# Redesigning a minibinder against glucose-6-phosphate 1-epimerase

The target is glucose-6-phosphate 1-epimerase from Tessaracoccus, of an enzyme family that interconverts the α and β forms of glucose 6-phosphate.

Target sequence, possibly a single domain: MSWRPGGRERLYTASDAVVGAERMWHGGIPVCAPRFGVGNGGVPFIHGLTPKVRWRTLEVTADEGRAHIVLVTDAQVMSHLPWADRFPADLRYELDVVADATTLTIGLTIASPSRDAVVEMALHPYLLTDTARTQVTGLGGVAYHDFSNGLDGVGEDPLAVARYVDRVYTEAPSTTIADGSSALRLAGQGANSVIVWNPGPGNDQVPGEEWADFVCVEYGDVKSGALTIPAGSSHLLRLSIIAG

Starting sequence of the 93-residue minibinder: RKYHFQIKHPDFDLIKQDENVSSFRKKGSSLYVFALIEDNKLIVVISPPSERAYKKFKDKLDDFIDSLKDYAKKEYGITEVVEYLDTNSYYYR

Here is the predicted structure of the unmutated complex.
Amino acid sequence: MSWRPGGRERLYTASDAVVGAERMWHGGIPVCAPRFGVGNGGVPFIHGLTPKVRWRTLEVTADEGRAHIVLVTDAQVMSHLPWADRFPADLRYELDVVADATTLTIGLTIASPSRDAVVEMALHPYLLTDTARTQVTGLGGVAYHDFSNGLDGVGEDPLAVARYVDRVYTEAPSTTIADGSSALRLAGQGANSVIVWNPGPGNDQVPGEEWADFVCVEYGDVKSGALTIPAGSSHLLRLSIIAG
Amino acid sequence: RKYHFQIKHPDFDLIKQDENVSSFRKKGSSLYVFALIEDNKLIVVISPPSERAYKKFKDKLDDFIDSLKDYAKKEYGITEVVEYLDTNSYYYR
């Protein structure tokens, strides 16, 4: 996935990315559902089922300066996956992506037509930045748990991210990610959590020094923020990323 | 019946214990190992963050899996083992 507001690419893709059309975005903006990380509900893998299936394209529209893509999947598509029966049955997923010269908007709708379902969800953008200079603002005073070290804390503002950091914040205010030469403003509708992640130097995730080329600031409903979607209802998680 | 794996290991930490799954993480890494009992077998699911990490930590991983096997035999009398490598984790963390 590529988004170039003002001619500048804003999404990171790892240099060793393996092309997998049936898989989530390589770098880009992965979708984690109906679990995040290890997650709730006792399944033996991370990030749920949506990363493991190819989504079906309902709509692709491209006008000059604007693109709109609608993707769908559901629990029936996922039913062949190992341990799929440990997830809420009959969930339906829609991903609505709109991009223009200044704004990228991603809406994930999860519907549960016939039963109450406990779900987690997150949109996981890999934001290109000069990580050494990057400050995240907007998280001051927000409680978090840091999975890199197991410690709880209260957010500082600004937050420096040039290190191994894996924090789940339990509120989802708007954030600004700035590295001195550019800025992105993020807002999440339907999110109760923000995740800040960078694998840090010497990591086992990305090649070489590429940890210093991005930060993830993710919006979702994860961990203690897991949601119950009532039978016959749905939930919208919408992330807006505004360049400028 | 609940099959908990309460194992202390120098290289792996138990990070979550659900009713039917014990979830472990390699110290200093995003390499996960999950242990569960299904159909009278120990199932071990390995979720490395990359192929590099899997190859790098293979010896420590094999040692930990041996500890899981010993635990399952001692505590539950279970000797049959199935190992599963989850390759989808390579492009997340």

The site is made mostly of loops. The binder's strands lie against a glycine-rich target loop running from Val38 to His47, with target Trp83 and Arg86 alongside. Its first helix and nearby loops meet a second target loop, from Asn203 to Pro207.

All structures and outcomes here are computed, so each verdict reflects a predicted interface and not a measured affinity. Each mutant is made from the running best, initially the starting design, and compared with it.

## Asp18Glu/Ile43Phe

Binder Asp18, on the first strand, rests against target Gly42, while Ile43, on the fourth, touches target Trp83. With both replacements, the mutant is predicted to be a better binder than the running best.

Glu18 keeps the old contact and hydrogen-bonds to the backbone of target Gly41, plausibly because its extra methylene extends its reach. Phe43 stays on Trp83, now joined by binder Leu36. Either replacement could be responsible, and both are carried forward.

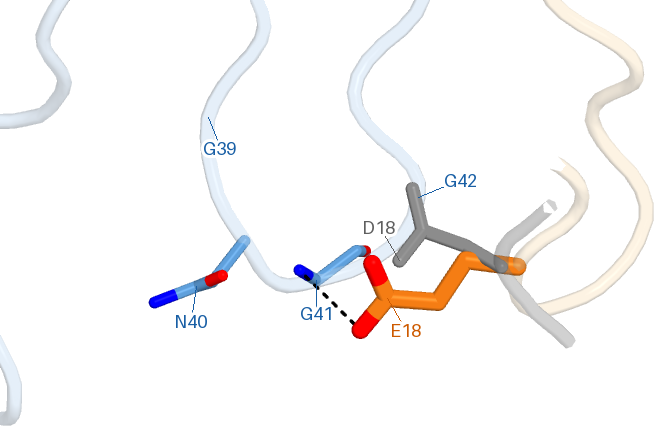
Asp18Glu beside target Gly39, Asn40, Gly41 and Gly42, with the old side chain gray, the new one orange and target residues blue. Throughout, dashed lines are the polar contacts of just the one model drawn; a bond that most other predictions lack is treated as absent in the text.

## Leu36Met/Ala53Leu

Binder Leu36, on the third strand, lies against target Pro44 and Trp83, and Ala53, in the first helix, meets target Asp204. Binding is predicted to be greatly impaired.

Met36 retains both partners, and Leu53 adds target Gln205, but binder Glu18 and Glu19 lose target Gly42. The longer side chains may disturb how the binder sits. Neither is kept.

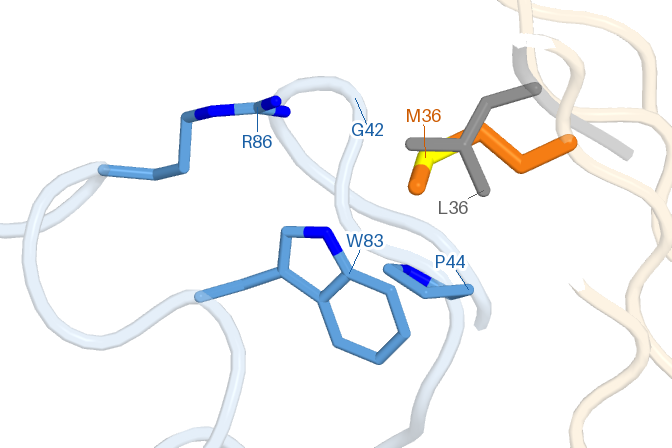
Leu36Met with target Gly42, Pro44, Trp83 and Arg86.

## Arg25Met/Glu51Asp

Binder Arg25, on the second strand, hydrogen-bonds to target Tyr164 and the backbone of target Phe147. Glu51, in the binder's first helix, has no lasting target contact. This mutant is expected to bind about as tightly as the running best.

Met25 loses hold of the target, while Asp51 forms a salt bridge with target Arg23. The loss and gain may cancel, or both may matter little. The pair is set aside.

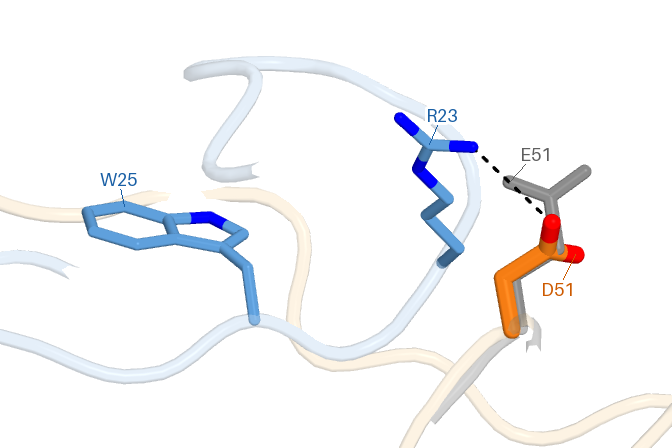
Glu51Asp with target Arg23 and Trp25.

## Arg25Lys

Here binder Arg25, with its hydrogen bonds to target Phe147 and Tyr164, is replaced alone. Relative to the running best, lysine makes the predicted interaction neither stronger nor weaker.

Lys25 only grazes Tyr164. This suggests that arginine's hydrogen bonds add little, at least while the positive charge remains. Arg25 stays.

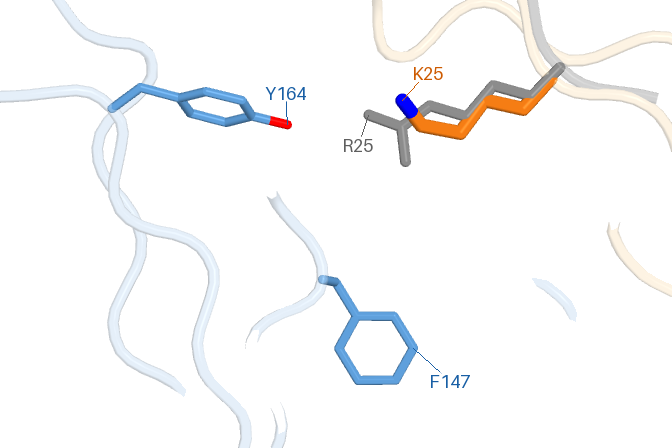
Arg25Lys with target Phe147 and Tyr164.

## Phe34Ile

Binder Phe34, on the third strand, nestles against target Val38, Pro44 and Phe45. Isoleucine here is predicted to give a much poorer binder than the running best.

Of those partners, Ile34 reaches only Pro44. Binder Val21 also loses Pro44, and binder Glu38 loses its hydrogen bond to target Trp83. Hydrophobicity alone seems insufficient: a short, branched side chain cannot cover the patch that the broad ring spans. Phe34 is retained.

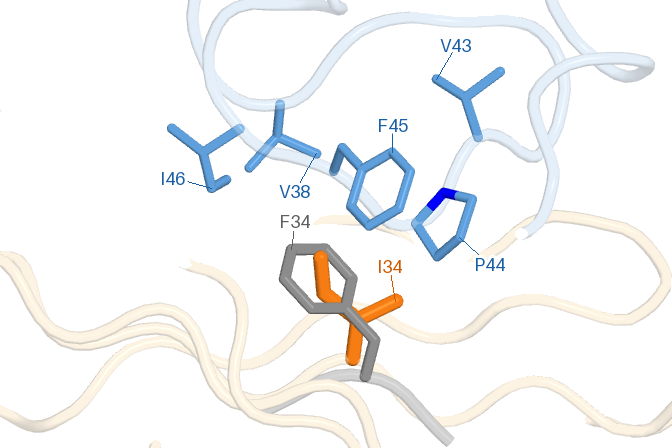
Phe34Ile with target Val38, Pro44, Phe45 and Ile46.

## Asp86Arg

Binder Asp86, in a loop near the C terminus, forms a salt bridge with target Lys52. Predicted binding is impaired by the charge reversal.

The bridge disappears, and the new arginine merely brushes target Arg23. With lysine and arginine nearby on the target, a negative charge probably suits this position better. Asp86 stays.

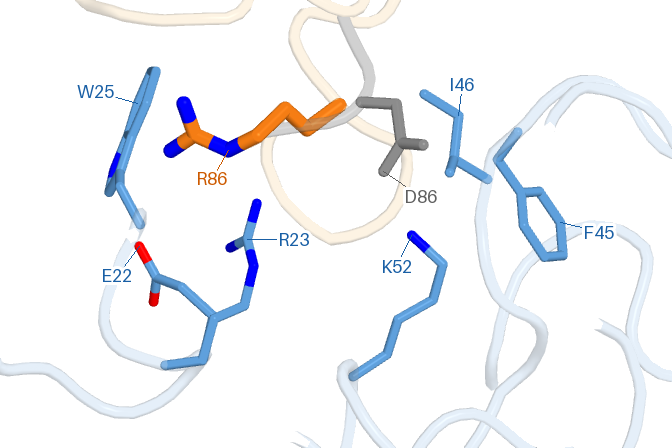
Asp86Arg with target residues including Glu22, Arg23 and Lys52.

## Leu36Phe/Tyr91Glu

Binder Leu36 touches target Pro44 and Trp83, while Tyr91, in the binder's tail, leans on target Glu22. This mutant is predicted to bind less tightly than the running best.

Phe36 keeps both partners, but binder Glu38 loses its hydrogen bond to Trp83, and Glu91 hardly reaches target Arg54. Crowding at position 36 or loss of the tail's ring could be responsible. Both replacements are dropped.

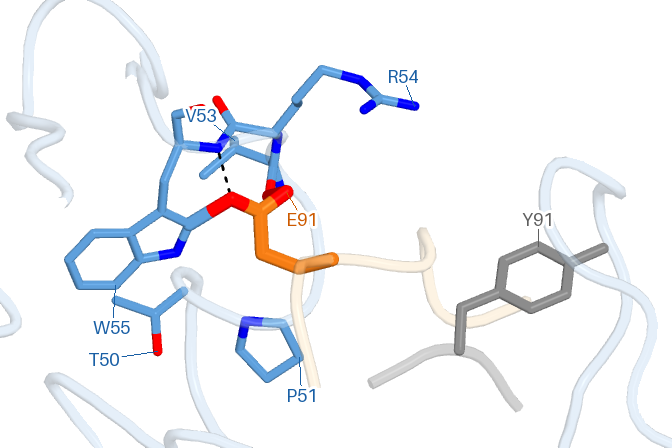
Tyr91Glu with target Pro51, Arg54 and Trp55, the old binder overlaid on the new pose.

## Ile15Lys/Tyr84Phe

Binder Ile15, on the first strand, skims target Val38, and Tyr84, on the fifth, rests on target Pro82 and Trp83. Relative to the running best, the pair leaves the modelled interaction about as strong.

Lys15 finds no stable partner, and Phe84 keeps only a faint contact with Pro82. Both positions appear peripheral, and the running best is unchanged.

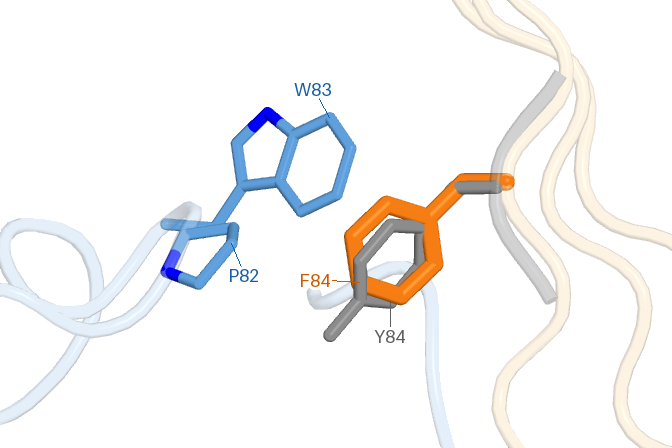
Tyr84Phe with target Pro82 and Trp83.

## Lys16Ile/Phe57Asn

Binder Lys16, on the first strand, hydrogen-bonds to the backbone of target Gly39. Phe57, in the binder's first helix, lies against target Asp204. The mutant is expected to be a poorer binder than the running best.

Ile16 touches Gly39, but its side chain cannot donate a hydrogen bond, and the smaller Asn57 scarcely reaches Asp204. Either loss could explain the result, and neither replacement is kept.

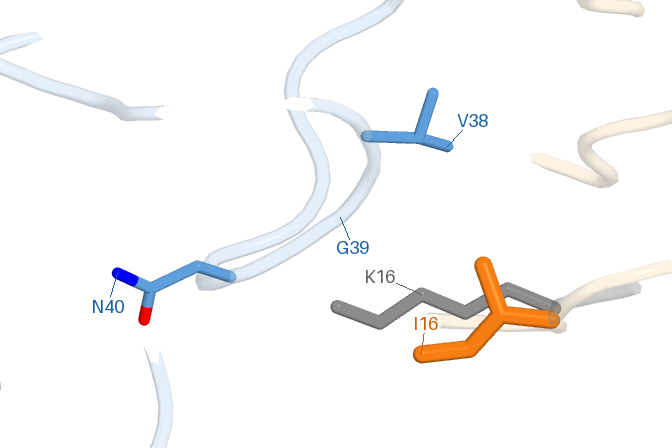
Lys16Ile with target Val38, Gly39 and Asn40.

## Lys16Glu/Leu36Ile/Glu51Val

In the binder, Lys16 bonds to the backbone of target Gly39, Leu36 touches target Pro44 and Trp83, and Glu51 lacks a steady partner. Binding is expected to be impaired under these replacements.

Glu16 contacts Gly39 without the hydrogen bond, Ile36 keeps leucine's partners, and Val51 meets target Met24. Both replacements tried at position 16 remove a donor, a plausible common cause, though neither is tested alone. The mutant is discarded.

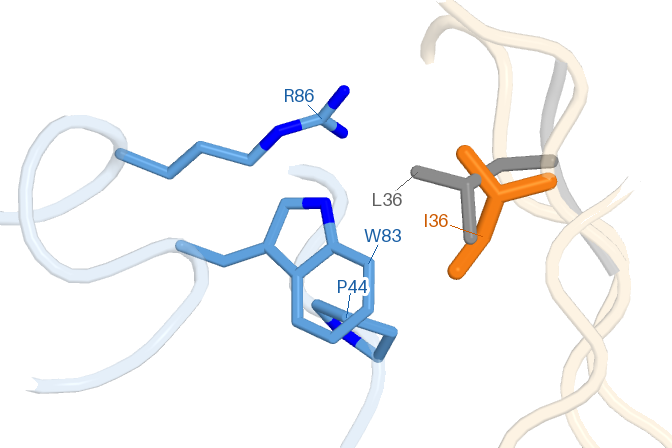
Leu36Ile with target Pro44, Trp83 and Arg86.

## Ser29Ile

Binder Ser29, in the loop between the second and third strands, hydrogen-bonds to target Asp204. Taken alone, Ser29Ile is predicted to give tighter binding than the running best.

Ile29 settles against target Gln205, and binder Ser30 loses its hydrogen bond to that residue. Meanwhile binder Lys56 forms a salt bridge with Asp204, and binder Lys16 regains target Val38. Exposed hydrogen bonds compete with water, so the new packing and charge pairing may be worth more. Ile29 is carried forward.

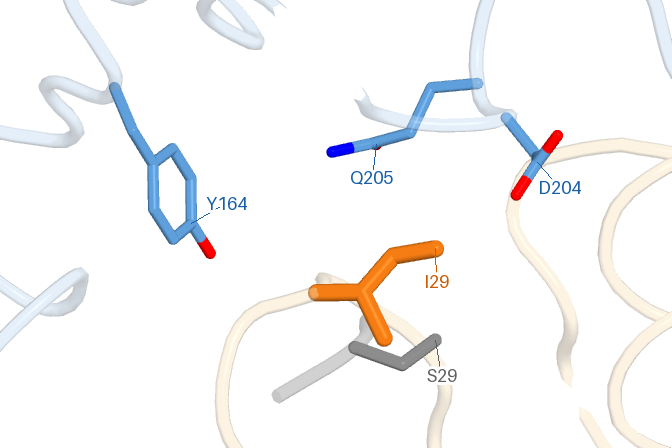
Ser29Ile with target Tyr164, Asp204 and Gln205.

## Phe34Tyr/Asn88Arg

Binder Phe34 now contacts target Val38, Pro44, Phe45 and Ile46. Asn88, in the binder's tail, lightly touches target Arg23, Met24, Pro51 and Lys52. Relative to the running best, the pair makes the predicted interaction far weaker.

Tyr34 keeps only Pro44 and Phe45, while Arg88 moves onto Ile46. A hydroxyl may fit this nonpolar patch poorly, and tyrosine loses Val38 just as isoleucine does, but Arg88 may share the blame. Neither is kept.

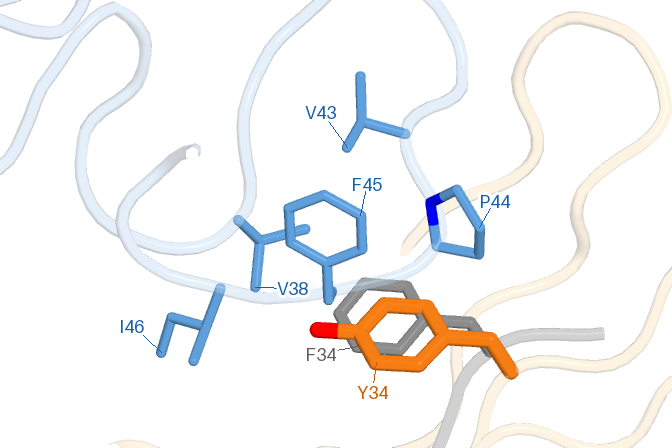
Phe34Tyr with target Val38, Pro44, Phe45 and Ile46.

## Val21Asn/Arg25Glu/Tyr32Leu

Binder Val21, on the second strand, sits against target Gly42 and Pro44. Binder Arg25 bonds to target Phe147 and Tyr164 and now also pairs with target Asp166. Tyr32, on the binder's third strand, covers target Val38 and Ile46. This mutant is predicted to be a far poorer binder than the running best.

Asn21 only grazes Gly42, Glu25 has no lasting partner, and Leu32 keeps tyrosine's contacts. Binder Glu18 and Glu19 also lose packing against the glycine-rich loop. Weaker nonpolar contact and repulsion between Glu25 and Asp166 are both plausible causes. All three replacements are dropped.

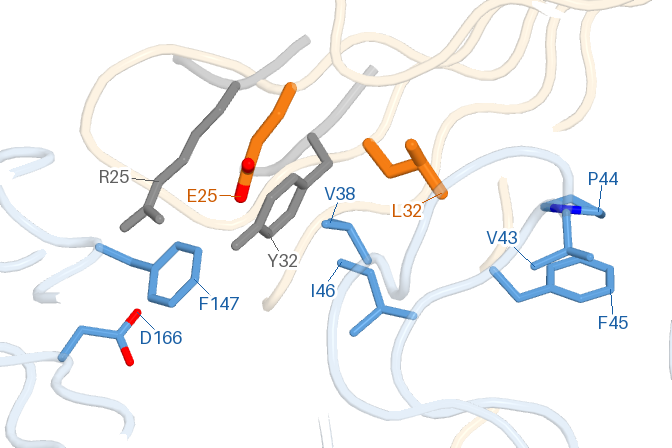
Tyr32Leu and Arg25Glu with target residues including Val38, Ile46, Phe147 and Asp166.

## Val21His/Gly28Ile/Ser47Gly

Binder Val21 contacts target Gly42 and Pro44. Gly28, in a binder loop, just reaches target Tyr164, and Ser47, on the fourth strand, skims target Phe45 and Ile46. Computed binding is severely impaired.

The binder shifts position. His21 keeps Gly42 but loses Pro44, Ile28 brushes target Tyr164 and Asn203, and Gly47 falls out of contact. Both replacements of Val21 lose Pro44, hinting that valine fits best, although the accompanying changes prevent a firm conclusion. The running best stands.

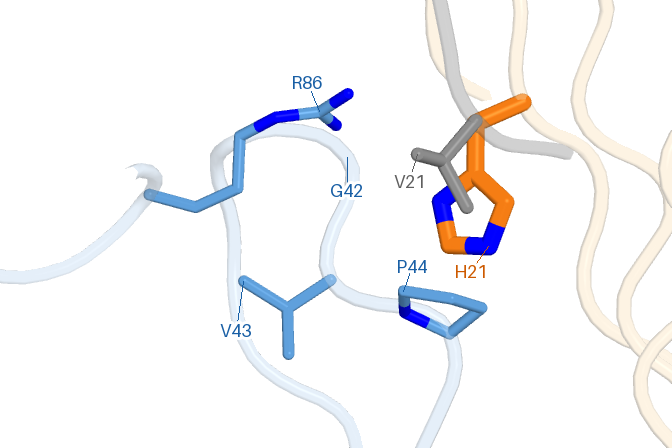
Val21His with target Gly42, Val43, Pro44 and Arg86.

## Arg52Tyr/Phe57His/Tyr90Met

In the binder's first helix, Arg52 forms a salt bridge with target Asp16 and touches target Asp204 and Pro207, while Phe57 now only grazes Asp204. Tyr90, in the binder's tail, rests on target Pro51. This mutant is expected to bind more tightly than the running best.

The binder moves, and Tyr52 hydrogen-bonds to Asp204 while lying against target Val206 and Pro207. His57 bonds to the backbone of target Asn203 and Asp204, and Met90 has no stable contact. Binder Ile29 and Ser30 gain backbone hydrogen bonds to target Tyr164, although binder Lys56 loses its salt bridge. Rings that both pack and hydrogen-bond probably suit the polar loop around Asp204, but no replacement is isolated. All three are carried forward.

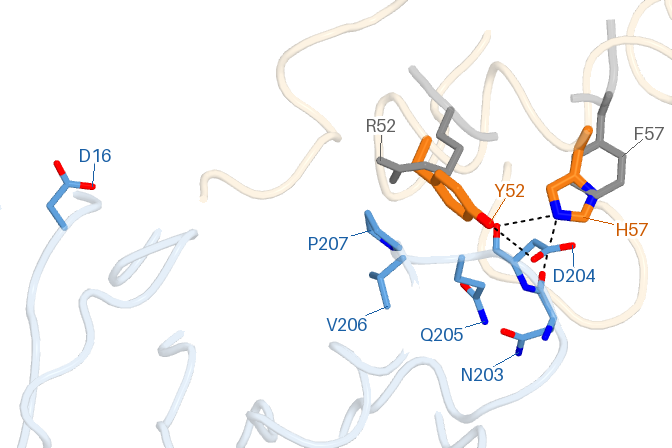
Arg52Tyr and Phe57His with target Asp16 and the loop from Asn203 to Pro207.

## Ser23Leu

Binder Ser23, on the second strand, makes slight contact with target Val38. Relative to the running best, leucine makes the modelled interaction much weaker.

Leu23 presses against Val38, but the binder shifts: its Val21 loses target Pro44, and its Ile29 loses the backbone bond to target Tyr164. The added bulk probably buys one local contact at the expense of the wider fit. Ser23 stays.

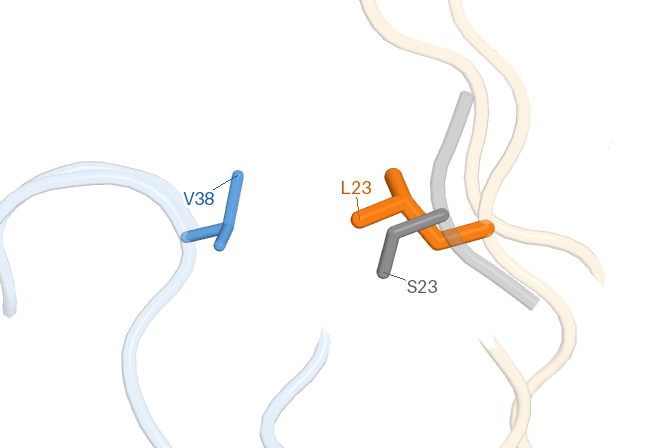
Ser23Leu with target Val38.

## The resulting design

The overall best carries Asp18Glu/Ser29Ile/Ile43Phe/Arg52Tyr/Phe57His/Tyr90Met. It is predicted to bind far better than the starting design, and its interface is modelled with confidence.

Final sequence: RKYHFQIKHPDFDLIKQEENVSSFRKKGISLYVFALIEDNKLFVVISPPSEYAYKKHKDKLDDFIDSLKDYAKKEYGITEVVEYLDTNSMYYR

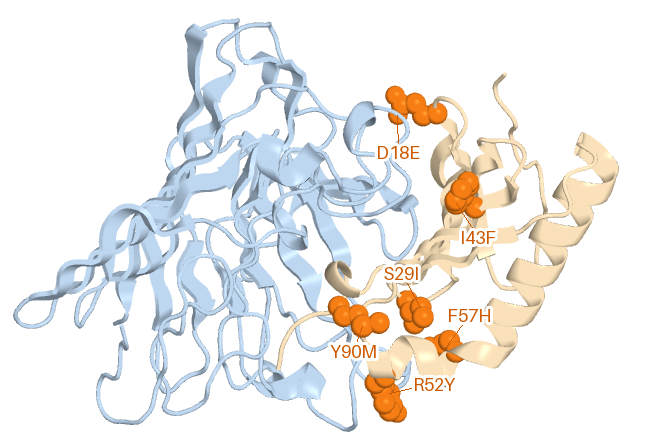
The whole final complex, with the target pale blue, the binder pale orange and side chains that differ from the start as orange spheres.

## What this target wants from a binder

The predictions favor a closely fitted nonpolar surface against target Val38, Pro44, Phe45, Ile46 and Trp83. In the binder, phenylalanine at 34 and a small residue at 23 have the clearest support. Valine at 21, leucine at 36 and phenylalanine at 43 are favored only on the evidence of combined replacements. The same caution applies to binder Lys16 and Glu18, which hydrogen-bond to the backbone of the glycine-rich loop.

At the target loop around Asp204, the predictions favor isoleucine at binder position 29 and, less certainly, polar aromatic side chains at 52 and 57. They also favor keeping aspartate at binder position 86, opposite target Lys52. Binder positions 15, 25 and 84 appear more tolerant, although a negative charge at 25 is suspect.

The predictions argue against removing the ring at binder position 34, adding bulk at 23 or placing a positive charge at 86. More tentatively, they disfavor polar residues at 21 and losing the donor at 16. An added contact tends to be favored only when the binder stays seated on the patch around target Pro44.